Student: The target is a nuclease from Sphingopyxis: MRDSVEAQRSDCSRIVVHDGDTFRCGGMKVRLVAASGPVDAPEFDTSPRCEADRDGWCDQDLAERARNWLDDMLSGGPVQLNCTGSDRYGRALCRASVNGRDAGDALVAEGFAKIEDRWR

The starting antibody Fv, numbered sequentially along each chain, is: VH: EVQLVESGGGLVQPGGSLRLSCAASGFTIGSYAMHWVRQAPGKGLEWVAATYGSVNIATYADSVKGRFTISADTSKNTAYLQMNSLRAEDTAVYYCARQSDDDTPHFDYWGQGTLVTVSS VL: DIQMTQSPSSLSASVGDRVTITCRASQSVGDELAWYQQKPGKAPKLLIYSASTLQSGVPSRFSGSRSGTDFTLTISSLQPEDFATYYCQQSWAITTFGQGTKVEIK

The predicted pose of the binder on its target:
């Protein structure tokens, strides 16, 4: 008998990675969560947080590397999601794994993201 | 041919309940995000709820949280909106809409709507 | 939530006129903006998505553009069948619509 998580197959048939902490899975915008909480990735210079006040983690080169690394990882096999809610911007808060490897934890371990300040 | 057909609207007293159905044909409902959008008589469009059936996530407008439940039954290829504790301000035509499988999501198909009237 | 403010709320124009409708987002939504047409008693119909991409089957007299948080729907030469109400919609965050612009033919 199949697992009750049939949605995982459907929602991950098409993945669009926006940056190091955000991607779309089947049209749903996902904010990546690690074991210790939601992750923050570097922002592109074009991010609203970086164009005006630069009060975000503004690093164009690292932001691109983080996005590309996440994209490569999520392309490595079927993506399994475990989602528990949404943030104030409407993104689903999800743990994501590929072949048993957690993407949020991996991004943090690789230096491409850090745990959001409120969770540290 | 993609089609969406809503049903279940009608006249109900304040505090009452109704369940709306959105029967889909020409595509598999579990592969897409499904939305309800309502329009009060003479007013504009108001987003109500979305179900991302593939990840068992539902999101709601603040005006309906705790009262409405969106769901989908893939075996019947049908989405639902359970509406409880109905109020006069819930009076509207209710549309179901399919979210496109595009990088910038939008509603590519709509049903013709079903009228819900909440009146003493 | 992101507020979408349309202007004008209504307008009257003659067949052949160039019509411009503006939608302003309360914060950046990138290109995640769509335009819909709705005729009385009918469901909305998609015209433009991704700010400027014309939906298949929509006449080329319709076009969309973006400048920062300002988005514009243009009808280059108004036709009798374009009498309708037009809505913008952002999908960057939780979906919100503009309040609508009613286009009436003189």
């Amino acid at each position: 008998m199949r697992d009750s998580v049939e949605a995982q197959r459907s929602d991950c048939s098409r993945i669009v990675v926006h940056d190091g902490d955000t991607f779309r899975c089947g049209g749903m915008k996902v904010r990546l969560v690690a074991a210790s909480g939601p992750v923050d990735a570097p922002e592109f210079d074009t991010s609203p947080r970086c164009e005006a006040d630069r009060d975000g983690w503004c690093d164009q080169d690292l932001a691109e590397r983080a996005r590309n690394w996440l994209d490569d990882m999520l392309s490595g096999g079927p993506v399994q999601l475990n989602c528990t809610g949404s943030d104030r911007y409407g993104r689903a808060l999800c743990r994501a794994s590929v072949n048993g490897r957690d993407a949020g934890d991996a991004l943090v371990a690789e230096g491409f993201a850090k745990i959001e300040d409120r969770w540290r | 041919e993609v089609q969406l057909v809503e049903s279940g609207g009608g006249l109900v007293q304040p505090g009452g309940s109704l369940r709306l159905s959105c029967a889909a044909s020409g595509f598999t409902i579990g592969s897409y995000a499904m939305h309800w959008v309502r329009q009060a008589p003479g007013k504009g469009l108001e987003w109500v709820a979305a179900t991302y059936g593939s990840v068992n996530i539902a999101t709601y407008a603040d005006s309906v949280k705790g009262r409405f439940t969106i769901s989908a039954d893939t075996s019947k290829n049908t989405a639902y909106l359970q509406m409880n504790s109905l109020r006069a301000e819930d009076t509207a035509v209710y549309y179901c809409a399919r979210q496109s499988d595009d990088d910038t999501p939008h509603f590519d198909y709509w049903g013709q709507g079903t009228l819900v009237t909440v009146s003493s | 939530d992101i507020q979408m403010t349309q202007s004008p709320s209504s307008l009257s124009a003659s067949v052949g006129d160039r019509v411009t409708i503006t939608c302003r987002a309360s914060q950046s939504v990138g290109d995640e903006l769509a335009w819909y047409q709705q005729k009385p008693g009918k469901a909305p119909k998609l015209l433009i998505y991704s700010a400027s991409t014309l939906q298949s089957g929509v006449p080329s007299r319709f076009s969309g553009s973006r400048s920062g948080t300002d988005f514009t729907l243009t009808i280059s030469s108004l036709q009798p069948e374009d009498f309708a109400t037009y809505y913008c919609q952002q999908s960057w965050a939780i979906t919100t619509f503009g309040q609508g612009t009613k286009v009436e033919i003189k």

Tutor: Every structure and outcome here comes from a prediction model, and none from a binding measurement.

Student: The first design combines heavy V55->L in CDR-H2 with light S91->L in CDR-L3. V55 rests against target M28, and the backbone of S91 hydrogen-bonds to target R24. What happens?

Tutor: The modelled interface improves, making this the incumbent. The binder repositions: heavy L55 reaches target L81, heavy D101 gains target G26, and light L91 just grazes target K29. The longer leucine may reach that hydrophobic spot better, though neither replacement is tested alone.

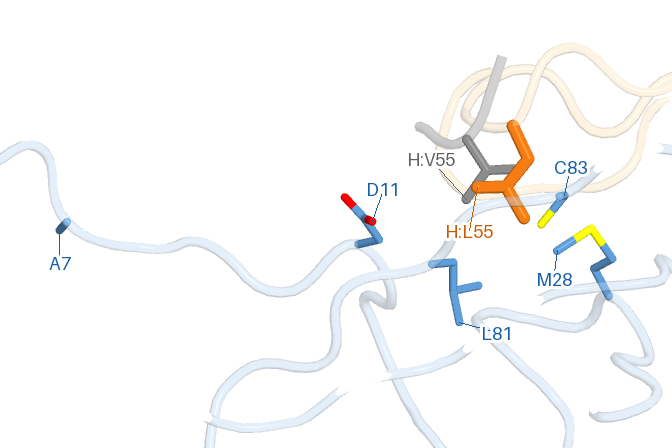
Heavy V55->L near target M28 and L81, with the old side chain gray, the new one orange and target residues blue. These views use one predicted model apiece and draw its polar contacts as dashes; the discussion ignores those that don't recur across predictions.

Student: What about heavy Y52->H in CDR-H2 with light L91->P? Y52 lies against target M28, while L91 skims target K29.

Tutor: The pair is predicted to be deleterious. Heavy H52 keeps the M28 contact and light P91 brushes target R24. The contacts explain little, though histidine offers less surface and proline constrains the backbone.

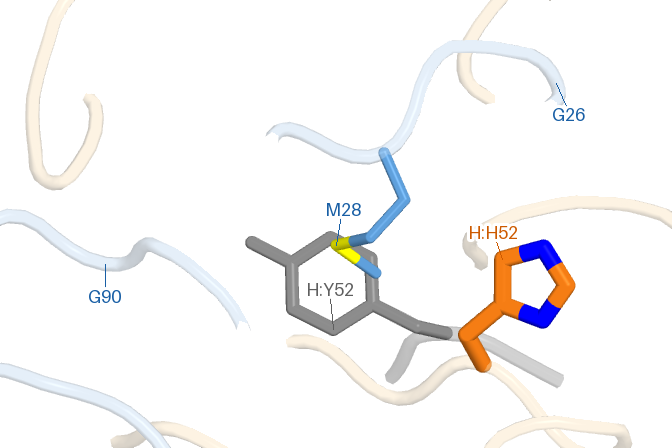
Heavy Y52->H with target G26, M28 and G90.

Student: In CDR-H3, consider heavy D101->K and P105->R. D101 touches target G26 and hydrogen-bonds through its backbone to target R14; P105 sits against target R24.

Tutor: The modelled interface deteriorates. Heavy K101 forms a backbone hydrogen bond with target G27 instead, and heavy R105 lies close to target R24 and K29. Adding positive charge beside this basic patch probably causes repulsion.

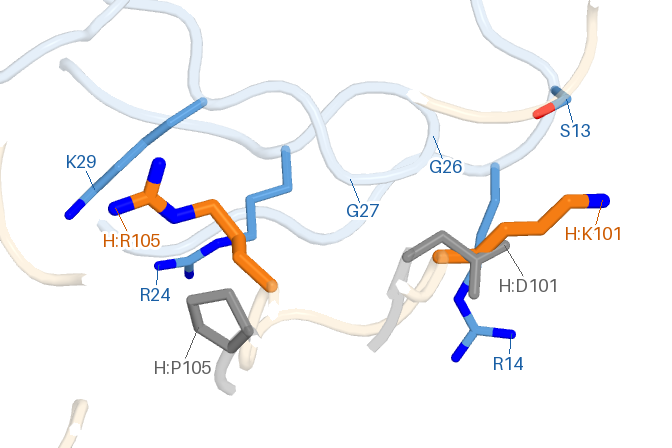
Heavy D101->K and P105->R among target R14, R24, G27 and K29.

Student: Suppose heavy D101->Y comes with light W92->L in CDR-L3. D101 has those same contacts, and W92 touches target P48 while its backbone bonds to target K29.

Tutor: That is predicted to be deleterious. Heavy Y101 lies against target R14 and G26 without the hydrogen bond; light L92 keeps the K29 bond but loses P48. Removing either the acid near R14 or the broad tryptophan ring could be responsible.

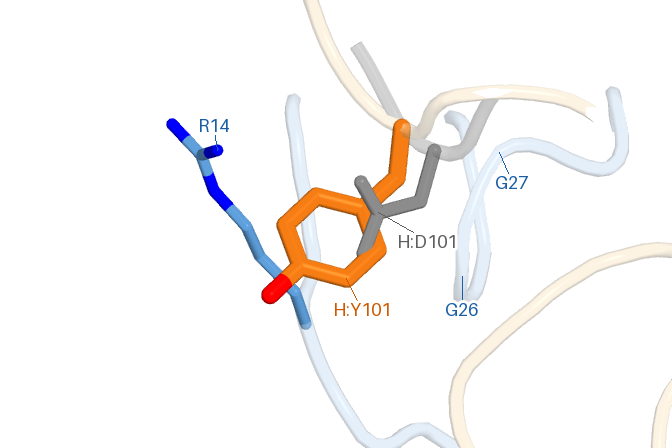
Heavy D101->Y beside target R14, G26 and G27.

Student: How about heavy L55->R with light G30->E in CDR-L1? L55 contacts target L81, and G30 grazes target P48 and E51.

Tutor: The modelled interface deteriorates, even though heavy R55 makes a salt bridge with target D11 and bonds to the L81 backbone. The binder moves, heavy D101 loses target G26, and light E30 finds no lasting partner. The new polar bonds may not repay the lost hydrophobic contact, or the glutamate may be unwelcome near target E51.

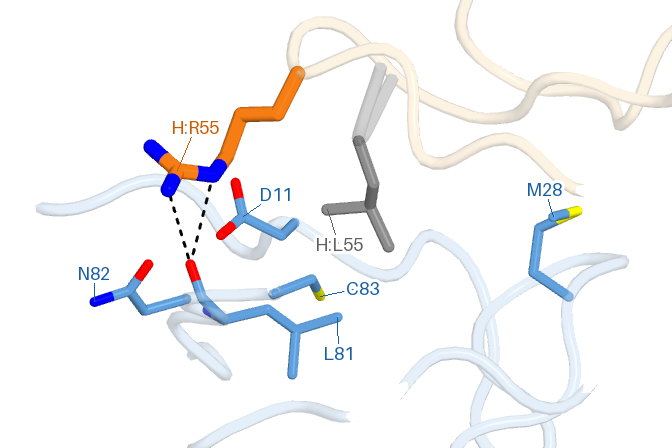
Heavy L55->R with target D11, M28 and L81.

Student: And light G30->I with light A93->M in CDR-L3? G30 is at the fringe of target P48 and E51, and A93 meets target Y89.

Tutor: The predicted effect is deleterious. Light I30 makes no persistent contact, and light M93 still meets only Y89. The added bulk finds no new partner, and the loop may need glycine's flexibility.

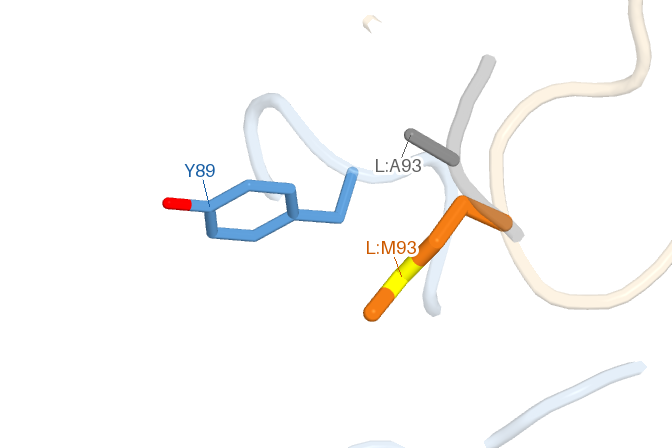
Light A93->M beside target Y89.

Student: Take heavy H106->Y in CDR-H3 and light L91->T. H106 has no regular contact with the target, and L91 only brushes target K29.

Tutor: Here the modelled interface deteriorates. Neither new residue engages the target consistently, so the contacts leave the loss largely unexplained.

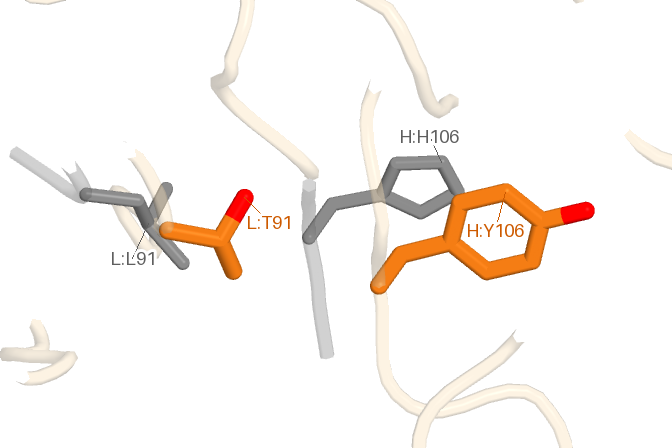
Light L91->T and heavy H106->Y, with no target residue near enough to draw.

Student: What of heavy T59->G in CDR-H2 and heavy D103->L in CDR-H3? T59 skims target S86, while D103 touches target V16 and forms a salt bridge with target R14.

Tutor: The result is predicted to be neutral, and the incumbent stays. Heavy G59 loses touch, and heavy L103 trades the salt bridge for contact with target V16 and H18. As the binder moves, it gains contacts at target G27 and loses others at L81 and C83. Gains and losses seem to cancel.

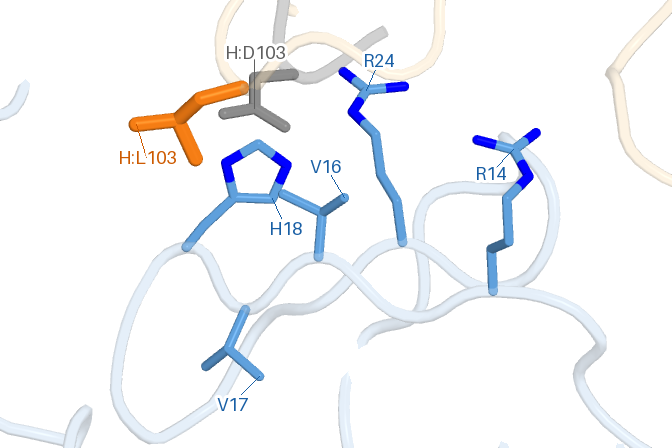
Heavy D103->L with target R14, V16 and H18.

Student: Now heavy S31->Y in CDR-H1 with heavy I57->Y in CDR-H2. S31 grazes target S13 and G26, and I57 rests on target C83 and A92.

Tutor: These are predicted to be beneficial, and both enter the incumbent. Heavy Y31 settles against target S13 and bonds to it through its backbone. Heavy Y57 spans target M28, G85 and A92 and hydrogen-bonds to the G85 backbone. Small target residues likely leave room for a ring and expose backbone for bonding, though the credit cannot be divided.

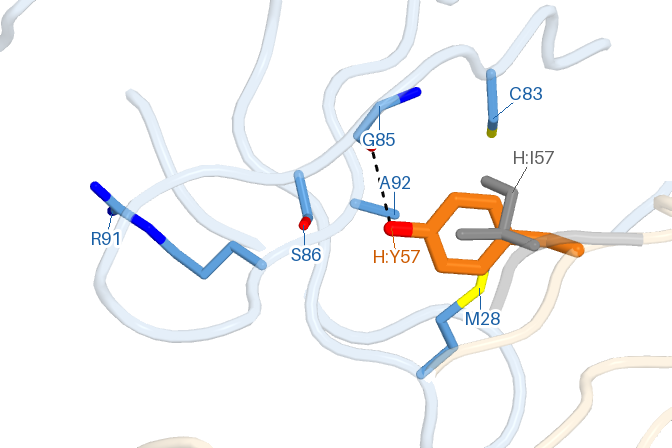
Heavy I57->Y with target M28, C83, G85 and A92.

Student: What follows from heavy Y57->R and light G30->Y? Y57 has the contacts you just described, and G30 lightly touches target P48.

Tutor: The modelled interface deteriorates. Light Y30 leans on P48, and heavy R57 touches target M28 and C83 and bonds to S86. However, its G85 and A92 contacts vanish, and neighboring heavy Y52 and L55 change partners. Arginine may fit this surface less well than a flat ring.

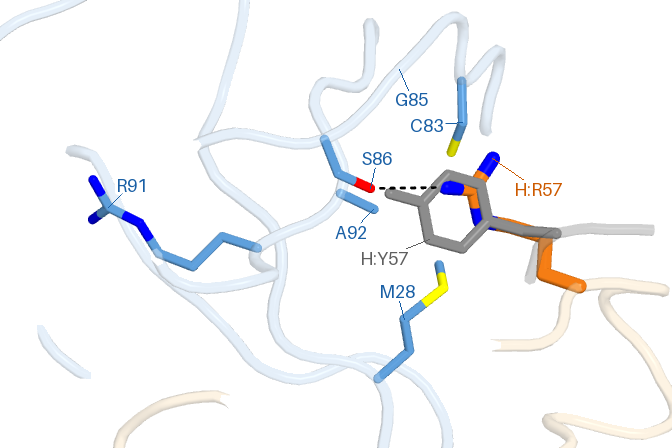
Heavy Y57->R with target M28, C83, G85 and S86.

Student: Consider heavy Y52->V with light S28->Y in CDR-L1. Y52 covers target C25, G26 and M28; S28 touches target P48 and hydrogen-bonds to target E51.

Tutor: This is predicted to be strongly deleterious. Heavy V52 scarcely reaches M28, light Y28 disengages, and light W92 and A93 lose target Y89. Valine is probably too short and tyrosine too bulky for their sites, weakening contacts on both chains.

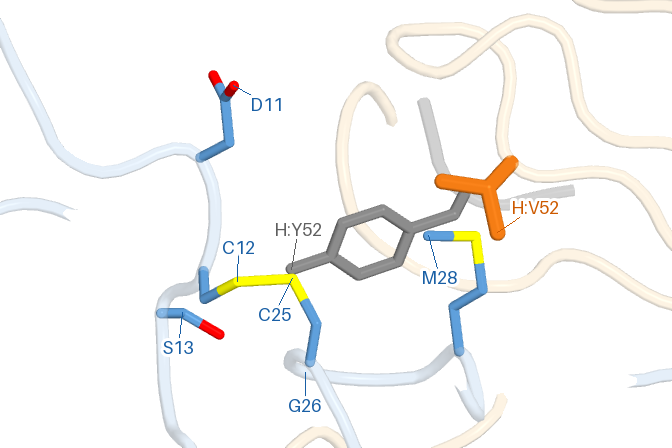
Heavy Y52->V near target C25, G26 and M28.

Student: And heavy L55->G with light S28->I? L55 now lies against target D11, M28 and L81, and S28 has its P48 contact and E51 bond.

Tutor: The modelled interface deteriorates sharply. Heavy G55 has no side chain to reach those residues, and light I28 just skims P48. The likely costs are lost hydrophobic surface and the missing serine hydroxyl.

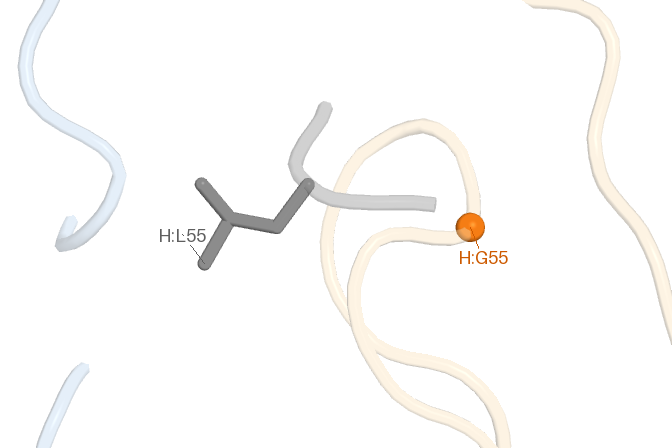
Heavy L55->G, with the old binder overlaid on the new pose and no target residue near enough to draw.

Student: What if heavy L55->M joins heavy Y57->L? L55 touches target D11, M28 and L81, while Y57 covers target M28, G85 and A92 and bonds to the G85 backbone.

Tutor: The predicted effect is strongly deleterious. Heavy M55 keeps leucine's partners and adds target C83. Heavy L57 touches C83, G85 and A92 but lacks the M28 contact and hydrogen bond, and heavy Y52 loses target G26. That points toward the missing tyrosine, without clearing methionine.

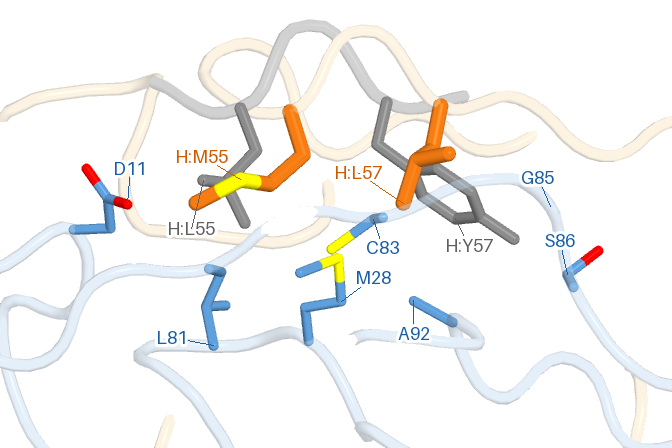
Heavy Y57->L and L55->M with target D11, M28, L81, C83 and G85.

Student: How do heavy Y52->L and Y57->P fare? Y52 lies across target C25, G26 and M28, and Y57 across target M28, G85 and A92, with its bond to G85.

Tutor: The modelled interface deteriorates greatly. Heavy L52 retains only M28, heavy P57 touches C83 and G85 without the bond, and heavy L55 loses M28. The two rings probably organize the contact around that methionine, and proline may also distort the loop.

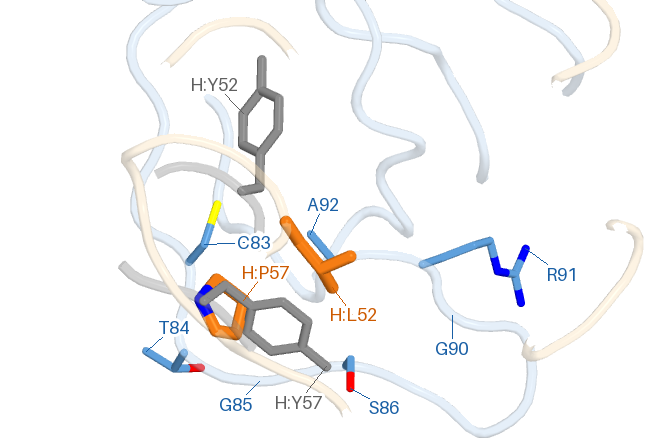
Heavy Y57->P and Y52->L near target C83, G85 and A92, with the old binder overlaid on the new pose.

Student: What about heavy S54->L in CDR-H2 with heavy P105->Y? S54 hydrogen-bonds to the backbone of target D11, and P105 rests against target R24.

Tutor: The pair is predicted to be beneficial and joins the incumbent. Heavy L54 lies against D11 without the bond, and heavy Y105 contacts target H18 as well as R24. Nearby, heavy A33 gains target M28 while heavy L55 loses it, and heavy D101 bonds to target S13 in place of its backbone bond to R14. An uncharged ring plausibly suits histidine and arginine, though leucine may contribute too.

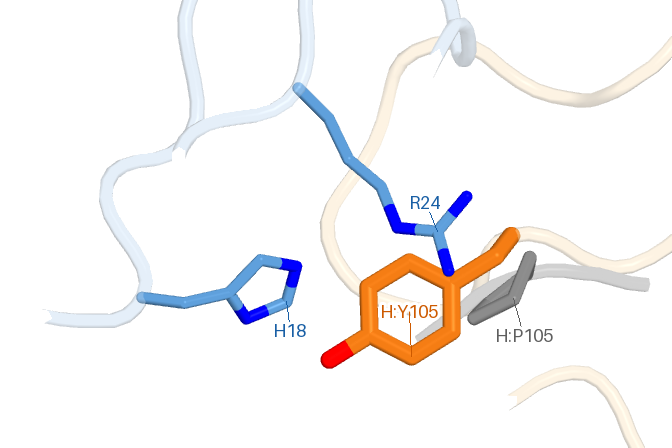
Heavy P105->Y beside target H18 and R24.

Student: And heavy Y52->F with light I94->L in CDR-L3? Y52 covers target C25, G26 and M28 and now bonds to the D11 backbone. I94 touches target Y89 and G90, with a backbone bond to Y89.

Tutor: The modelled interface deteriorates. Heavy F52 loses C25 and the D11 bond; light L94 keeps its backbone bond but otherwise touches only G90. Despite some new contacts elsewhere, heavy Y31 and A33 also lose hydrogen bonds. The tyrosine hydroxyl may matter, as may isoleucine's shape.

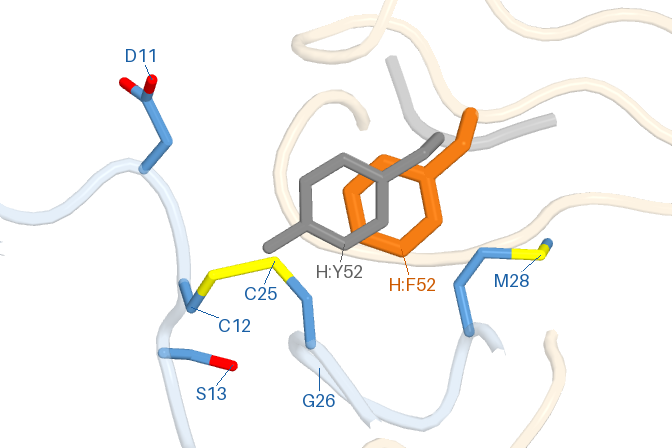
Heavy Y52->F with target D11, C25, G26 and M28.

Student: Which design comes out best overall?

Tutor: The one carrying heavy S31->Y, S54->L, V55->L, I57->Y and P105->Y with light S91->L. Its modelled interface is confidently placed and greatly improved over the start: VH: EVQLVESGGGLVQPGGSLRLSCAASGFTIGYYAMHWVRQAPGKGLEWVAATYGLLNYATYADSVKGRFTISADTSKNTAYLQMNSLRAEDTAVYYCARQSDDDTYHFDYWGQGTLVTVSS VL: DIQMTQSPSSLSASVGDRVTITCRASQSVGDELAWYQQKPGKAPKLLIYSASTLQSGVPSRFSGSRSGTDFTLTISSLQPEDFATYYCQQLWAITTFGQGTKVEIK

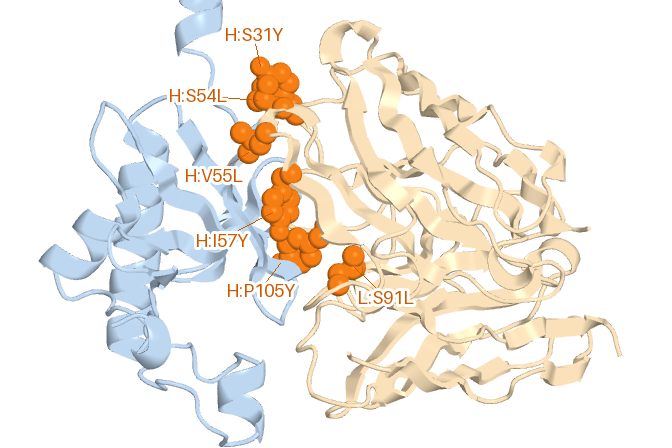
The whole final complex, with the target pale blue, the binder pale orange and side chains that differ from the start as orange spheres.

Student: So what does this target want from a binder?

Tutor: Since replacements come in pairs, single-position preferences are inferences. The predictions favor tyrosines at heavy 52 and 57, flanking target M28 and bonding to exposed backbone, with leucines at heavy 54 and 55 against target D11 and, for 55, L81. They also favor tyrosine at heavy 31 beside target S13 and at heavy 105 against target H18 and R24.

On the basic patch, they favor acids: heavy D101 by target R14, and light E32 by target R24 and K29. Heavy D103 appears more flexible in what it accepts. Light S28 supplies a small hydrogen-bonding group for target E51, while light L91, W92, A93 and I94 supply backbone bonds and nonpolar contacts along target R24, K29, P48, Y89 and G90.

The predictions argue against positive charge in CDR-H3, bulk at light 28 or 30, and above all trading the CDR-H2 tyrosines for smaller aliphatic residues or stripping the side chain from heavy 55.